# Fitting a Nanobody to a Cadherin Surface on Protocadherin-15

The target is a cadherin domain of human protocadherin-15, a protein best known from the tip links of inner-ear hair cells. The binder is a nanobody, a single antibody domain that reaches its target mainly through three loops: CDR1, CDR2 and CDR3. Nothing here has been measured: the structures and every effect on binding are computational predictions.

Target sequence: PATIVAIDEESRNGTILVDNMLIKGTAGGPDPTIELSLKDNVDYWVLMDPVKQMLFLNSTGRVLDRDPPMNIHSIVVQVQCINKKVGTIIYHEVRIVVRDRNDNSPTF

Starting binder sequence: QVQLQESGGGLVQAGGSLRLSCAASGGTYIINAMAWFRQAPGKAREFAAGIFVFSGTTDYEDSVKGRFTISRDNAKNTMYLQMNSLKPEDTAVYYCAAQHPGGIDRLRSEDEYDYWGKGTQVTVSS

Predicted structure:
């Protein structure tokens, strides 16, 4: 399964990408039932809080830009979920589509 | 490469307060979480407090809950530990640590932290 979200280029550092991945189990705390980790996190554009199951844009010290030379139109990461009891491994794809800021026409 | 610099350690009387700082530099966009670990003389290094960079979710070792507060200023890439009601048992070298986002994201596990400061001494006299 895949989660698809859209953000504008030049979105601020720490923008919430996913507010709750809704993965069954608890992670990141003192007695987790699952382990969550990010795979294919190219240049670490995404950070995760596994306790709250949130994903964030990491643009610290840089700006997410669709234009050359950066030329980023999407960011795709895999959230690996390991069930600690049985060892089953499931991957959840998260695809972040990066919109051109020019597409943000004024609304009424 | 991430570099961590602690400051704020020192000598304080029991019941007093100290505020530790940890400034991160050098590619800090690769940090998912930060923590303070401490090592008393003759003991293993133990987790004291940790924080996820953007969510602000925190965790504390039981012996410091209610007395220590971890926080982070993301604009300055600086983590703080406010230590109140200090006890002689809090005497230790305090280490700042930072976690790379590529692995299992857990706050308490020492081996999940890739970057470490040199430590700052906190001494609490009776």
């Amino acid at each position: 399964p895949a989660t698809i979200v859209a953000i504008d280029e030049e979105s601020r550092n720490g923008t919430i990408l996913v507010d709750n991945m809704l993965i069954k189990g608890t992670a990141g705390g003192p007695d987790p039932t699952i382990e969550l980790s990010l795979k294919d996190n190219v240049d670490y554009w995404v950070l995760m809080d596994p306790v709250k199951q949130m994903l964030f844009l990491n643009s610290t010290g840089r700006v997410l830009d669709r234009d050359p030379p950066m030329n980023i139109h999407s960011i795709v990461v895999q959230v690996q979920c390991i069930n600690k009891k049985v060892g089953t491994i499931i991957y959840h794809e998260v695809r972040i589509v990066v919109r051109d800021r020019n597409d943000n026409s004024p609304t009424f | 490469q991430v570099q961590l610099q602690e400051s704020g350690g020192g000598l304080v009387q029991a019941g007093g307060s100290l505020r530790l700082s940890c400034a991160a530099s050098g590619g800090t966009y690769i940090i998912n979480a930060m923590a303070w670990f401490r090592q008393a003389p003759g003991k293993a290094r133990e987790f004291a407090a940790g924080i996820f960079v953007f969510s602000g979710t925190t965790d504390y070792e039981d012996s410091v809950k209610g007395r220590f507060t971890i926080s982070r200023d993301n604009a300055k890439n600086t983590m703080y530990l406010q230590m109140n009601s200090l006890k002689p048992e809090d005497t230790a070298v305090y280490y700042c640590a930072a976690q790379h986002p590529g692995g299992i994201d857990r706050l308490r596990s020492e081996d999940e932290y890739d970057y470490w400061g040199k430590g700052t001494q906190v001494t609490v006299s009776s």

Numbering runs sequentially along each chain.

The site poses a mixed chemical problem. Target residues L47, F56 and Y44 offer greasy and aromatic surface, but D49 adds negative charge, N58 is polar, and P50 is rigid. A binder must cover the first group without stranding the second. In the starting design, binder F54 (CDR2) covers L47 and F56, while S55 and T57 beside it hydrogen-bond to D49. In CDR1, N32 hydrogen-bonds to the backbone of M48. In CDR3, H100 and P101 lie against Y44, D105 touches P50, and R106 sits near K84, a like charge.

Each variant below is built on the incumbent, the best design so far, and compared with it.

## S55→T with L107→I

In the presence of S55→T and L107→I, binding to the target appears greatly diminished, by prediction. The incumbent stays. S55, in CDR2, hydrogen-bonds to D49 and packs against D49 and F56; L107, in CDR3, has no steady target contact. The model offers no reliable placement for the variant, so its new contacts cannot be read. Threonine keeps the hydroxyl but adds bulk, which may crowd a close fit.

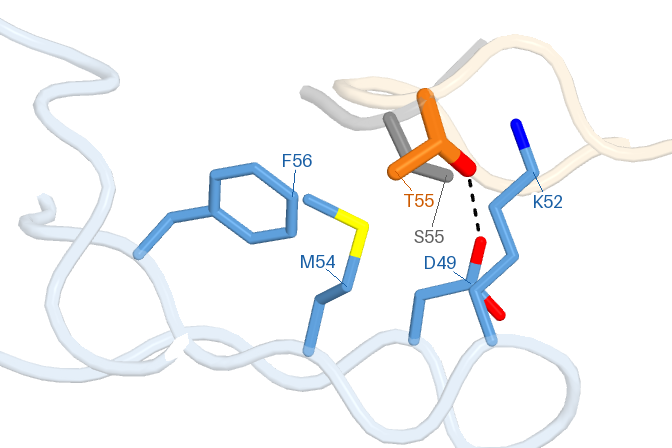
S55→T in close-up, with the old side chain gray, the new one orange, and target residues D49, K52, M54 and F56 blue. Only one of the repeated predictions is pictured each time, with dashes for its possible hydrogen bonds; the text follows the consensus of the predictions, so the two can differ.

## G102→M with D105→F

Introduce G102→M and D105→F and what you get is a predicted improvement in binding. This variant becomes the incumbent. Both positions are in CDR3. G102 only grazes L38, whereas M102 packs against Y44. D105 touches P50; F105 keeps that contact, adds L38 and M48, and pairs backbone to backbone with L36. Nearby, I104 now packs on E35 and R106 forms a salt bridge with it. A likely reason is that two larger, nonpolar side chains bury more of this surface than glycine and a charged aspartate. The two substitutions arrive together, so their shares are unknown.

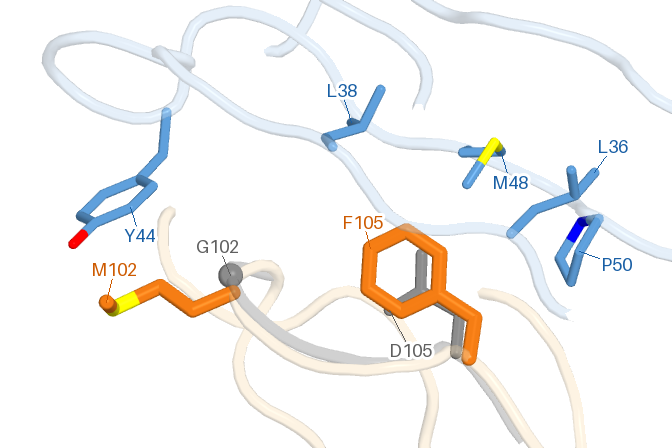
D105→F and G102→M beside target residues L36, L38, Y44, M48 and P50.

## Y29→S with S55→F

The interaction between the target and the Y29→S, S55→F variant suffers badly, according to the prediction. The incumbent stays. In CDR1, Y29 packs on Y44, T60 and R62, and its backbone hydrogen-bonds to N58. S29 keeps the backbone bond and T60 but loses Y44 and R62. In CDR2, F55 gives up the D49 hydrogen bond and packs on K52, M54 and F56. New CDR3 contacts with N41 do not compensate. Plausibly, serine is too small to cover Y44, while phenylalanine cannot satisfy D49.

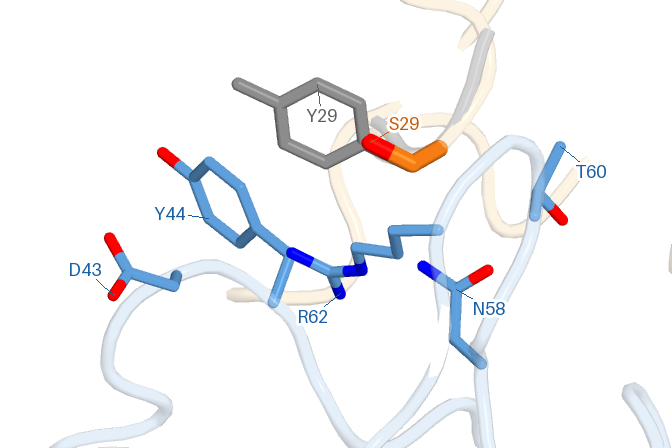
Y29→S beside target residues D43, Y44, N58, T60 and R62.

## H100→L with P101→V

If this binder is edited by H100→L and P101→V, it is predicted to bind the target much less strongly. The incumbent stays. These CDR3 neighbors both lie against Y44, and P101 also reaches L47. V101 keeps both contacts, but L100 has no steady target contact. The loss of histidine's aromatic ring beside Y44 may contribute, though the pair cannot be separated.

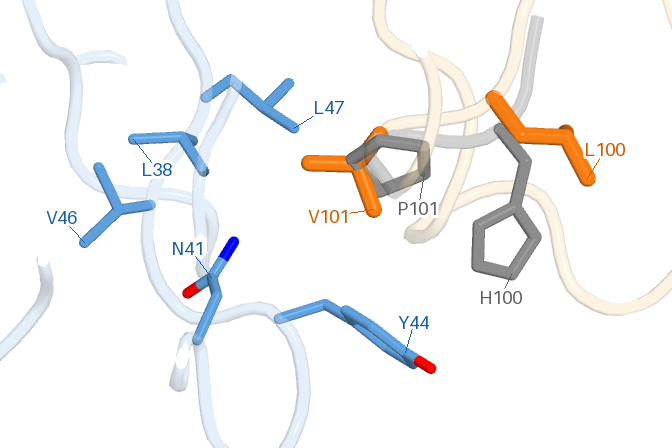
P101→V and H100→L beside target residues L38, N41, Y44, V46 and L47.

## N32→Y with G103→W

Predicted binding to the target after N32→Y and G103→W: strongly reduced, tentatively. The incumbent stays. In CDR1, N32 packs on L47 and hydrogen-bonds to the backbone of M48. Y32 preserves both contacts and adds packing on M48. In CDR3, G103 grazes L36 and S37, while W103 packs on K39. The damage shows at Y29, which loses Y44, R62 and its backbone bond to N58. Two much bulkier side chains may push the loops out of register, so local gains need not help the whole interface.

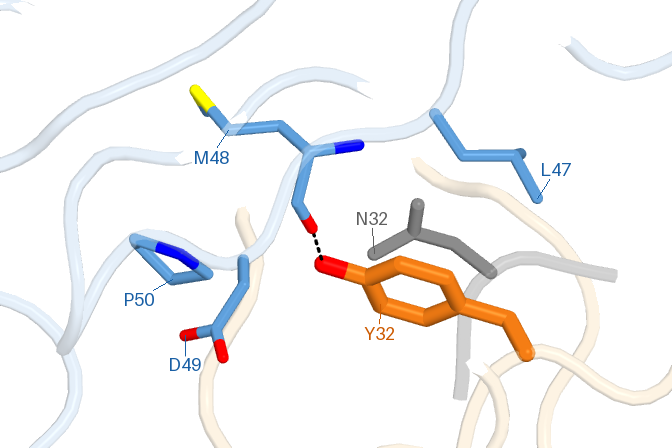
N32→Y beside target residues L47, M48, D49 and P50.

## N32→R with R106→E

In the presence of N32→R and R106→E, binding to the target appears unaffected, by prediction. The incumbent stays. R32 only grazes L47 and loses the hydrogen bond to M48. In CDR3, R106 has a salt bridge with E35 but also sits near the like-charged K84; E106 gives up both and barely meets G28. F52 also loses its packing on D49. Removing the repulsion near K84 may offset some losses, but the contacts do not fully explain so even a result.

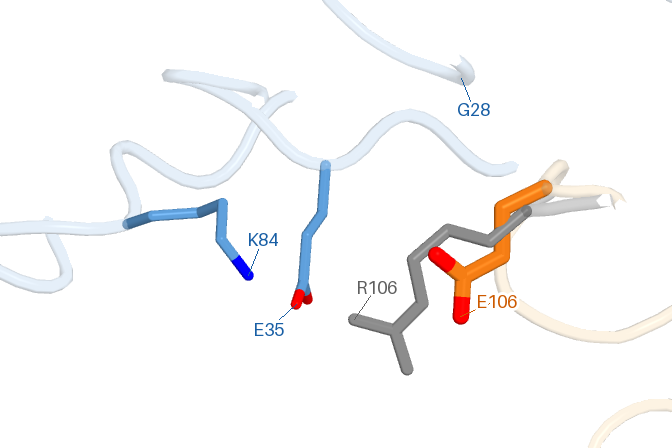
R106→E beside target residues G28, E35 and K84.

## N32→L with I104→H

Introduce N32→L and I104→H and what you get is a large predicted decline in binding. The incumbent stays. L32 grazes L47 and M48 and cannot make asparagine's side-chain hydrogen bond. That loss alone is a poor explanation, since N32→R shares it without a predicted penalty. In CDR3, H104 still packs on E35, as I104 does, but neighboring F105 loses its backbone pairing with L36. That disruption may matter more, although a new hydrogen bond from T57 to K52 appears.

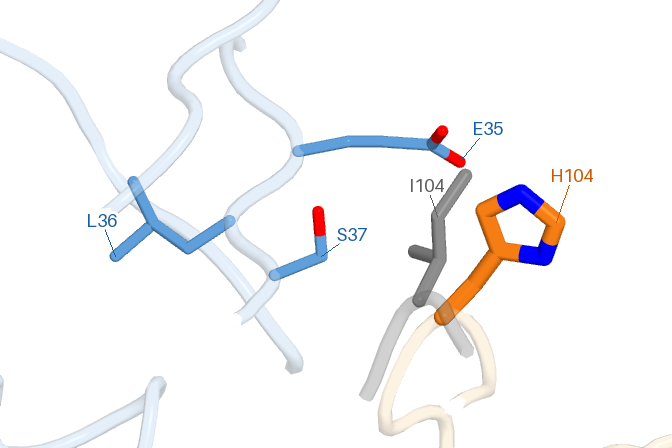
I104→H beside target residues E35, L36 and S37.

## F54→S with T57→L

The interaction between the target and the F54→S, T57→L variant suffers severely, according to the prediction. The incumbent stays. F54 is the broadest CDR2 contact, packing on N13, G14, L47, F56 and N58. T57 hydrogen-bonds to D49 and packs on V51. No dependable placement emerges for the variant. The swap reverses the local chemistry: small, polar serine replaces the greasy ring, and leucine cannot hydrogen-bond to D49 through its side chain. Either change could plausibly hurt.

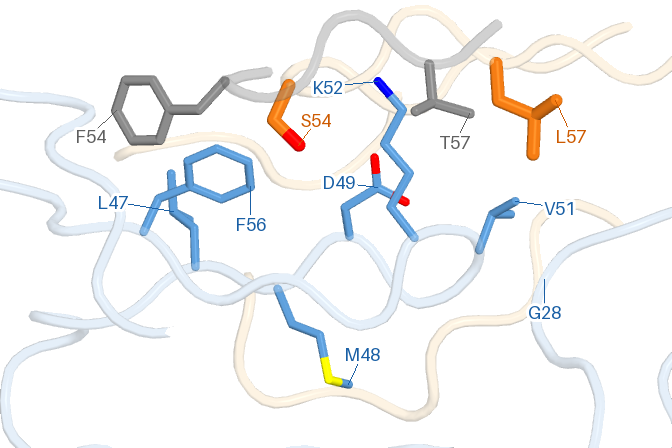
F54→S and T57→L beside target residues G28, L47, M48, D49, V51, K52 and F56.

## F54→W with S55→T

If this binder is edited by F54→W and S55→T, it is expected to bind the target much less strongly. The incumbent stays. W54 holds N13, G14 and L47 but loses F56 and N58. T55 keeps the D49 hydrogen bond and the packing on D49 and F56, and adds K52. Y29 loses Y44. Tryptophan is aromatic but larger than phenylalanine, so it may fit this space poorly; the added bulk at position 55 could also contribute.

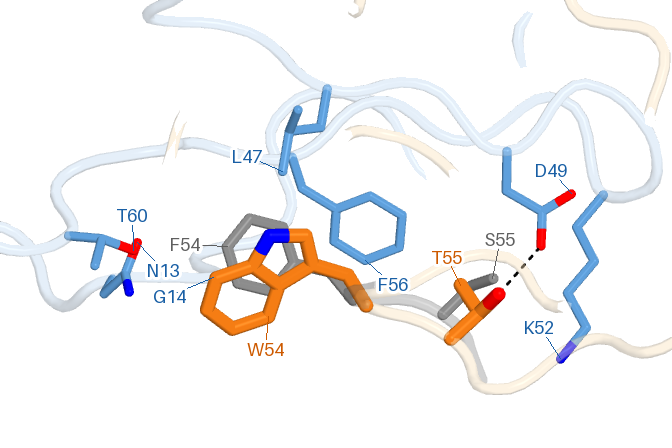
F54→W and S55→T beside target residues N13, G14, L47, D49, K52, F56 and T60.

## S55→R with D59→T

Predicted binding to the target after S55→R and D59→T: heavily reduced, tentatively. The incumbent stays. Both residues are in CDR2, where S55 bonds to D49 and D59 merely grazes G29. The variant has no trustworthy placement. Arginine's charge could in principle attract D49, yet its length may be too much for a position occupied by serine.

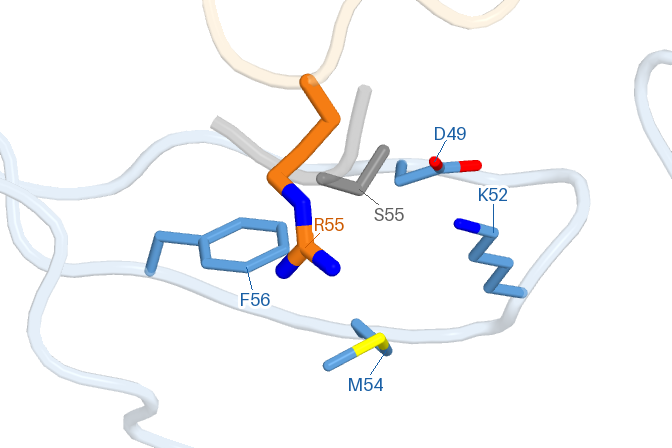
S55→R beside target residues D49, K52, M54 and F56.

## H100→R with F105→D

In the presence of H100→R and F105→D, binding to the target appears greatly diminished, by prediction. The incumbent stays. R100 only grazes Y44, where H100 packs. D105 retains P50 but loses L38, M48 and the backbone pairing with L36. Y29 also loses Y44, while T57 gains a hydrogen bond to K52. A short, charged aspartate is poorly suited to covering L38 and M48, which probably accounts for part of the drop.

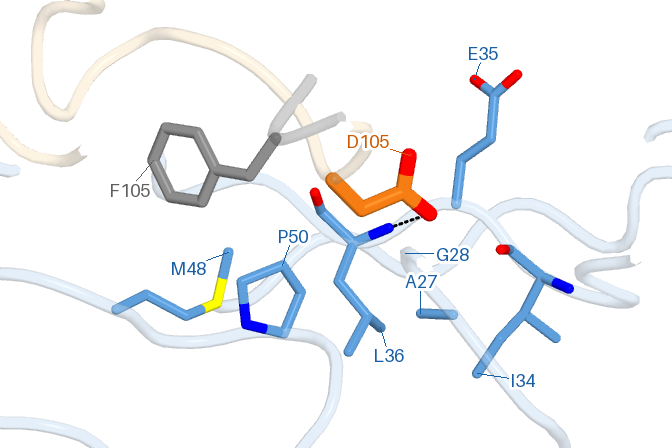
F105→D beside target residues A27, G28, I34, E35, L36, M48 and P50.

## Y29→N with F52→E

Introduce Y29→N and F52→E and what you get is a steep predicted decline in binding. The incumbent stays. Y29 supplies CDR1 packing on Y44, T60 and R62, while F52, in CDR2, packs on D49 and P50. The variant's placement is too uncertain to interpret. Glutamate would bring negative charge toward the equally negative D49, a plausible source of repulsion.

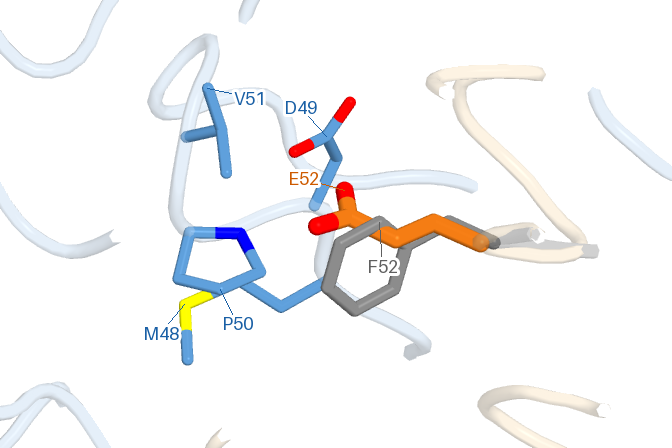
F52→E, laid onto the earlier design's pose, beside target residues M48, D49, P50 and V51.

## F52→M with F54→G

The interaction between the target and the F52→M, F54→G variant suffers, according to the prediction. The incumbent stays. M52 still packs on D49 and P50. G54, with no side chain beyond hydrogen, only grazes L47 and F56, abandoning N13, G14 and N58. T57 trades V51 packing for a K52 hydrogen bond, and P101 and M102 gain contacts with N41. The emptied space at position 54 is the likelier weakness.

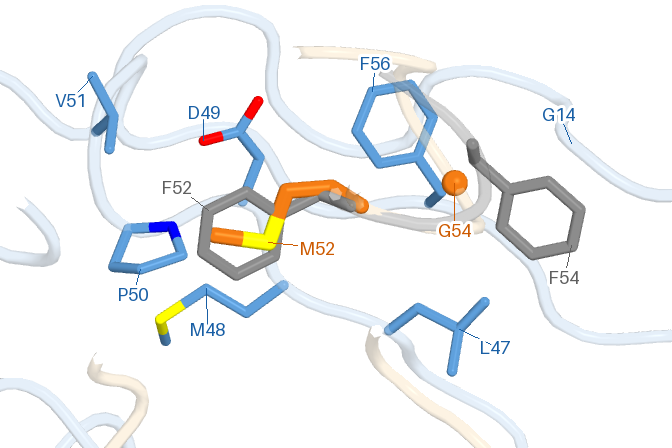
F54→G and F52→M beside target residues G14, L47, M48, D49, P50, V51 and F56.

## S55→N with F105→M

If this binder is edited by S55→N and F105→M, it is predicted to bind the target much less strongly. The incumbent stays. S55 anchors to D49, and F105 covers L38, M48 and P50. The variant yields no dependable placement, so surviving contacts are unknown. Asparagine is polar but larger than serine, and methionine is greasy but lacks a ring; either difference could matter.

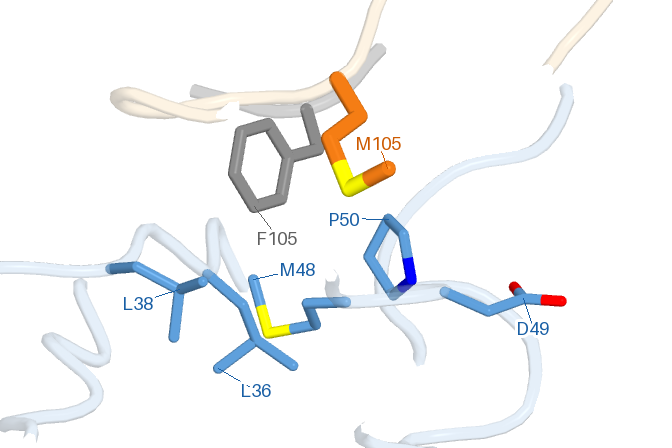
F105→M beside target residues L36, L38, M48, D49 and P50.

## F52→Y with S55→K

Predicted binding to the target after F52→Y and S55→K: reduced, tentatively. The incumbent stays. Y52 keeps the packing on D49 and P50. K55 loses the D49 hydrogen bond and instead packs on K52, M54 and F56. Bringing lysine alongside the target's own K52 puts like charges close together, a plausible cost.

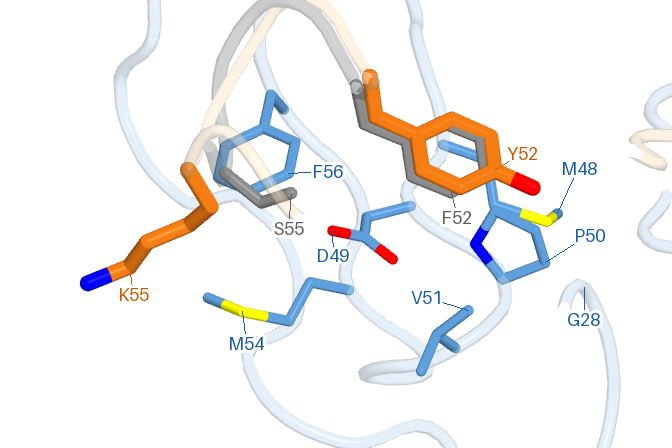
F52→Y and S55→K beside target residues G28, M48, D49, P50, V51, M54 and F56.

## F52→I with R106→Y

In the presence of F52→I and R106→Y, binding to the target appears enhanced, by prediction. This variant becomes the incumbent. I52 keeps D49 but loses P50. Y106 exchanges the E35 salt bridge and the uneasy proximity to K84 for packing on G28 and P32. Y29 loses Y44 and R62, so the gain has a visible price. An aromatic ring suits a glycine-proline surface, which may help, but the two substitutions remain unseparated.

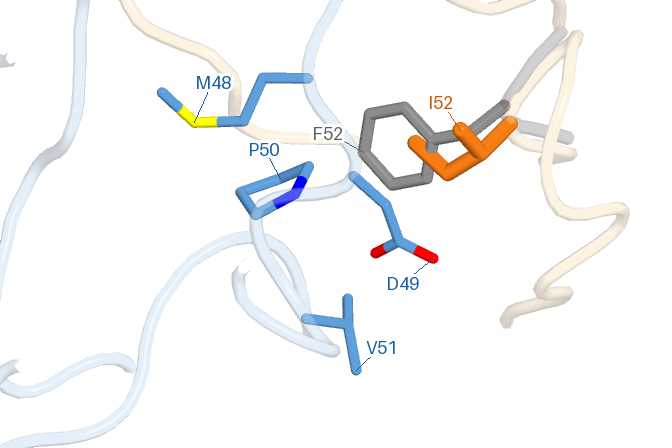
F52→I beside target residues M48, D49, P50 and V51.

## The finished binder

The overall best design carries G102→M, D105→F, F52→I and R106→Y, with a large predicted improvement over the start.

Final binder sequence: QVQLQESGGGLVQAGGSLRLSCAASGGTYIINAMAWFRQAPGKAREFAAGIIVFSGTTDYEDSVKGRFTISRDNAKNTMYLQMNSLKPEDTAVYYCAAQHPMGIFYLRSEDEYDYWGKGTQVTVSS

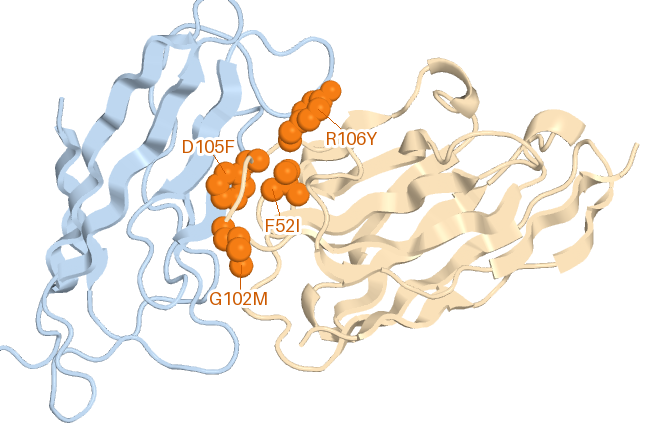
The whole final complex, with the target pale blue, the binder pale orange, and the changed side chains I52, M102, F105 and Y106 as orange spheres.

## What this target wants from a binder

The predictions favor a greasy core with small polar anchors around it. Position 54 wants phenylalanine: serine, glycine and tryptophan all accompany losses, suggesting that both coverage and size matter. Position 55 wants serine, small and able to bond to D49; every replacement tried is larger, and every one comes with a decline. T57 also anchors to D49, though its only replacement is tested alongside the loss of F54.

In CDR3, phenylalanine at 105 is favored over aspartate and probably methionine, covering L38, M48 and P50. M102 and Y106 belong to improved pairs, so their individual value is less certain. H100 and P101 are best kept against Y44, as is I104 against E35, with the same caution about paired changes.

Position 52 accepts isoleucine in an improved pair; glutamate there risks repulsion from D49. N32 is harder to read: tyrosine and leucine accompany large losses, but arginine does not. Y29 is safer kept than cut to serine or asparagine, even though the final design uses fewer of its contacts.

The predictions caution against bulk at 55, missing or oversized side chains at 54, and charge where F105 lies. Since every variant changes two positions, testing single substitutions would sharpen these lessons.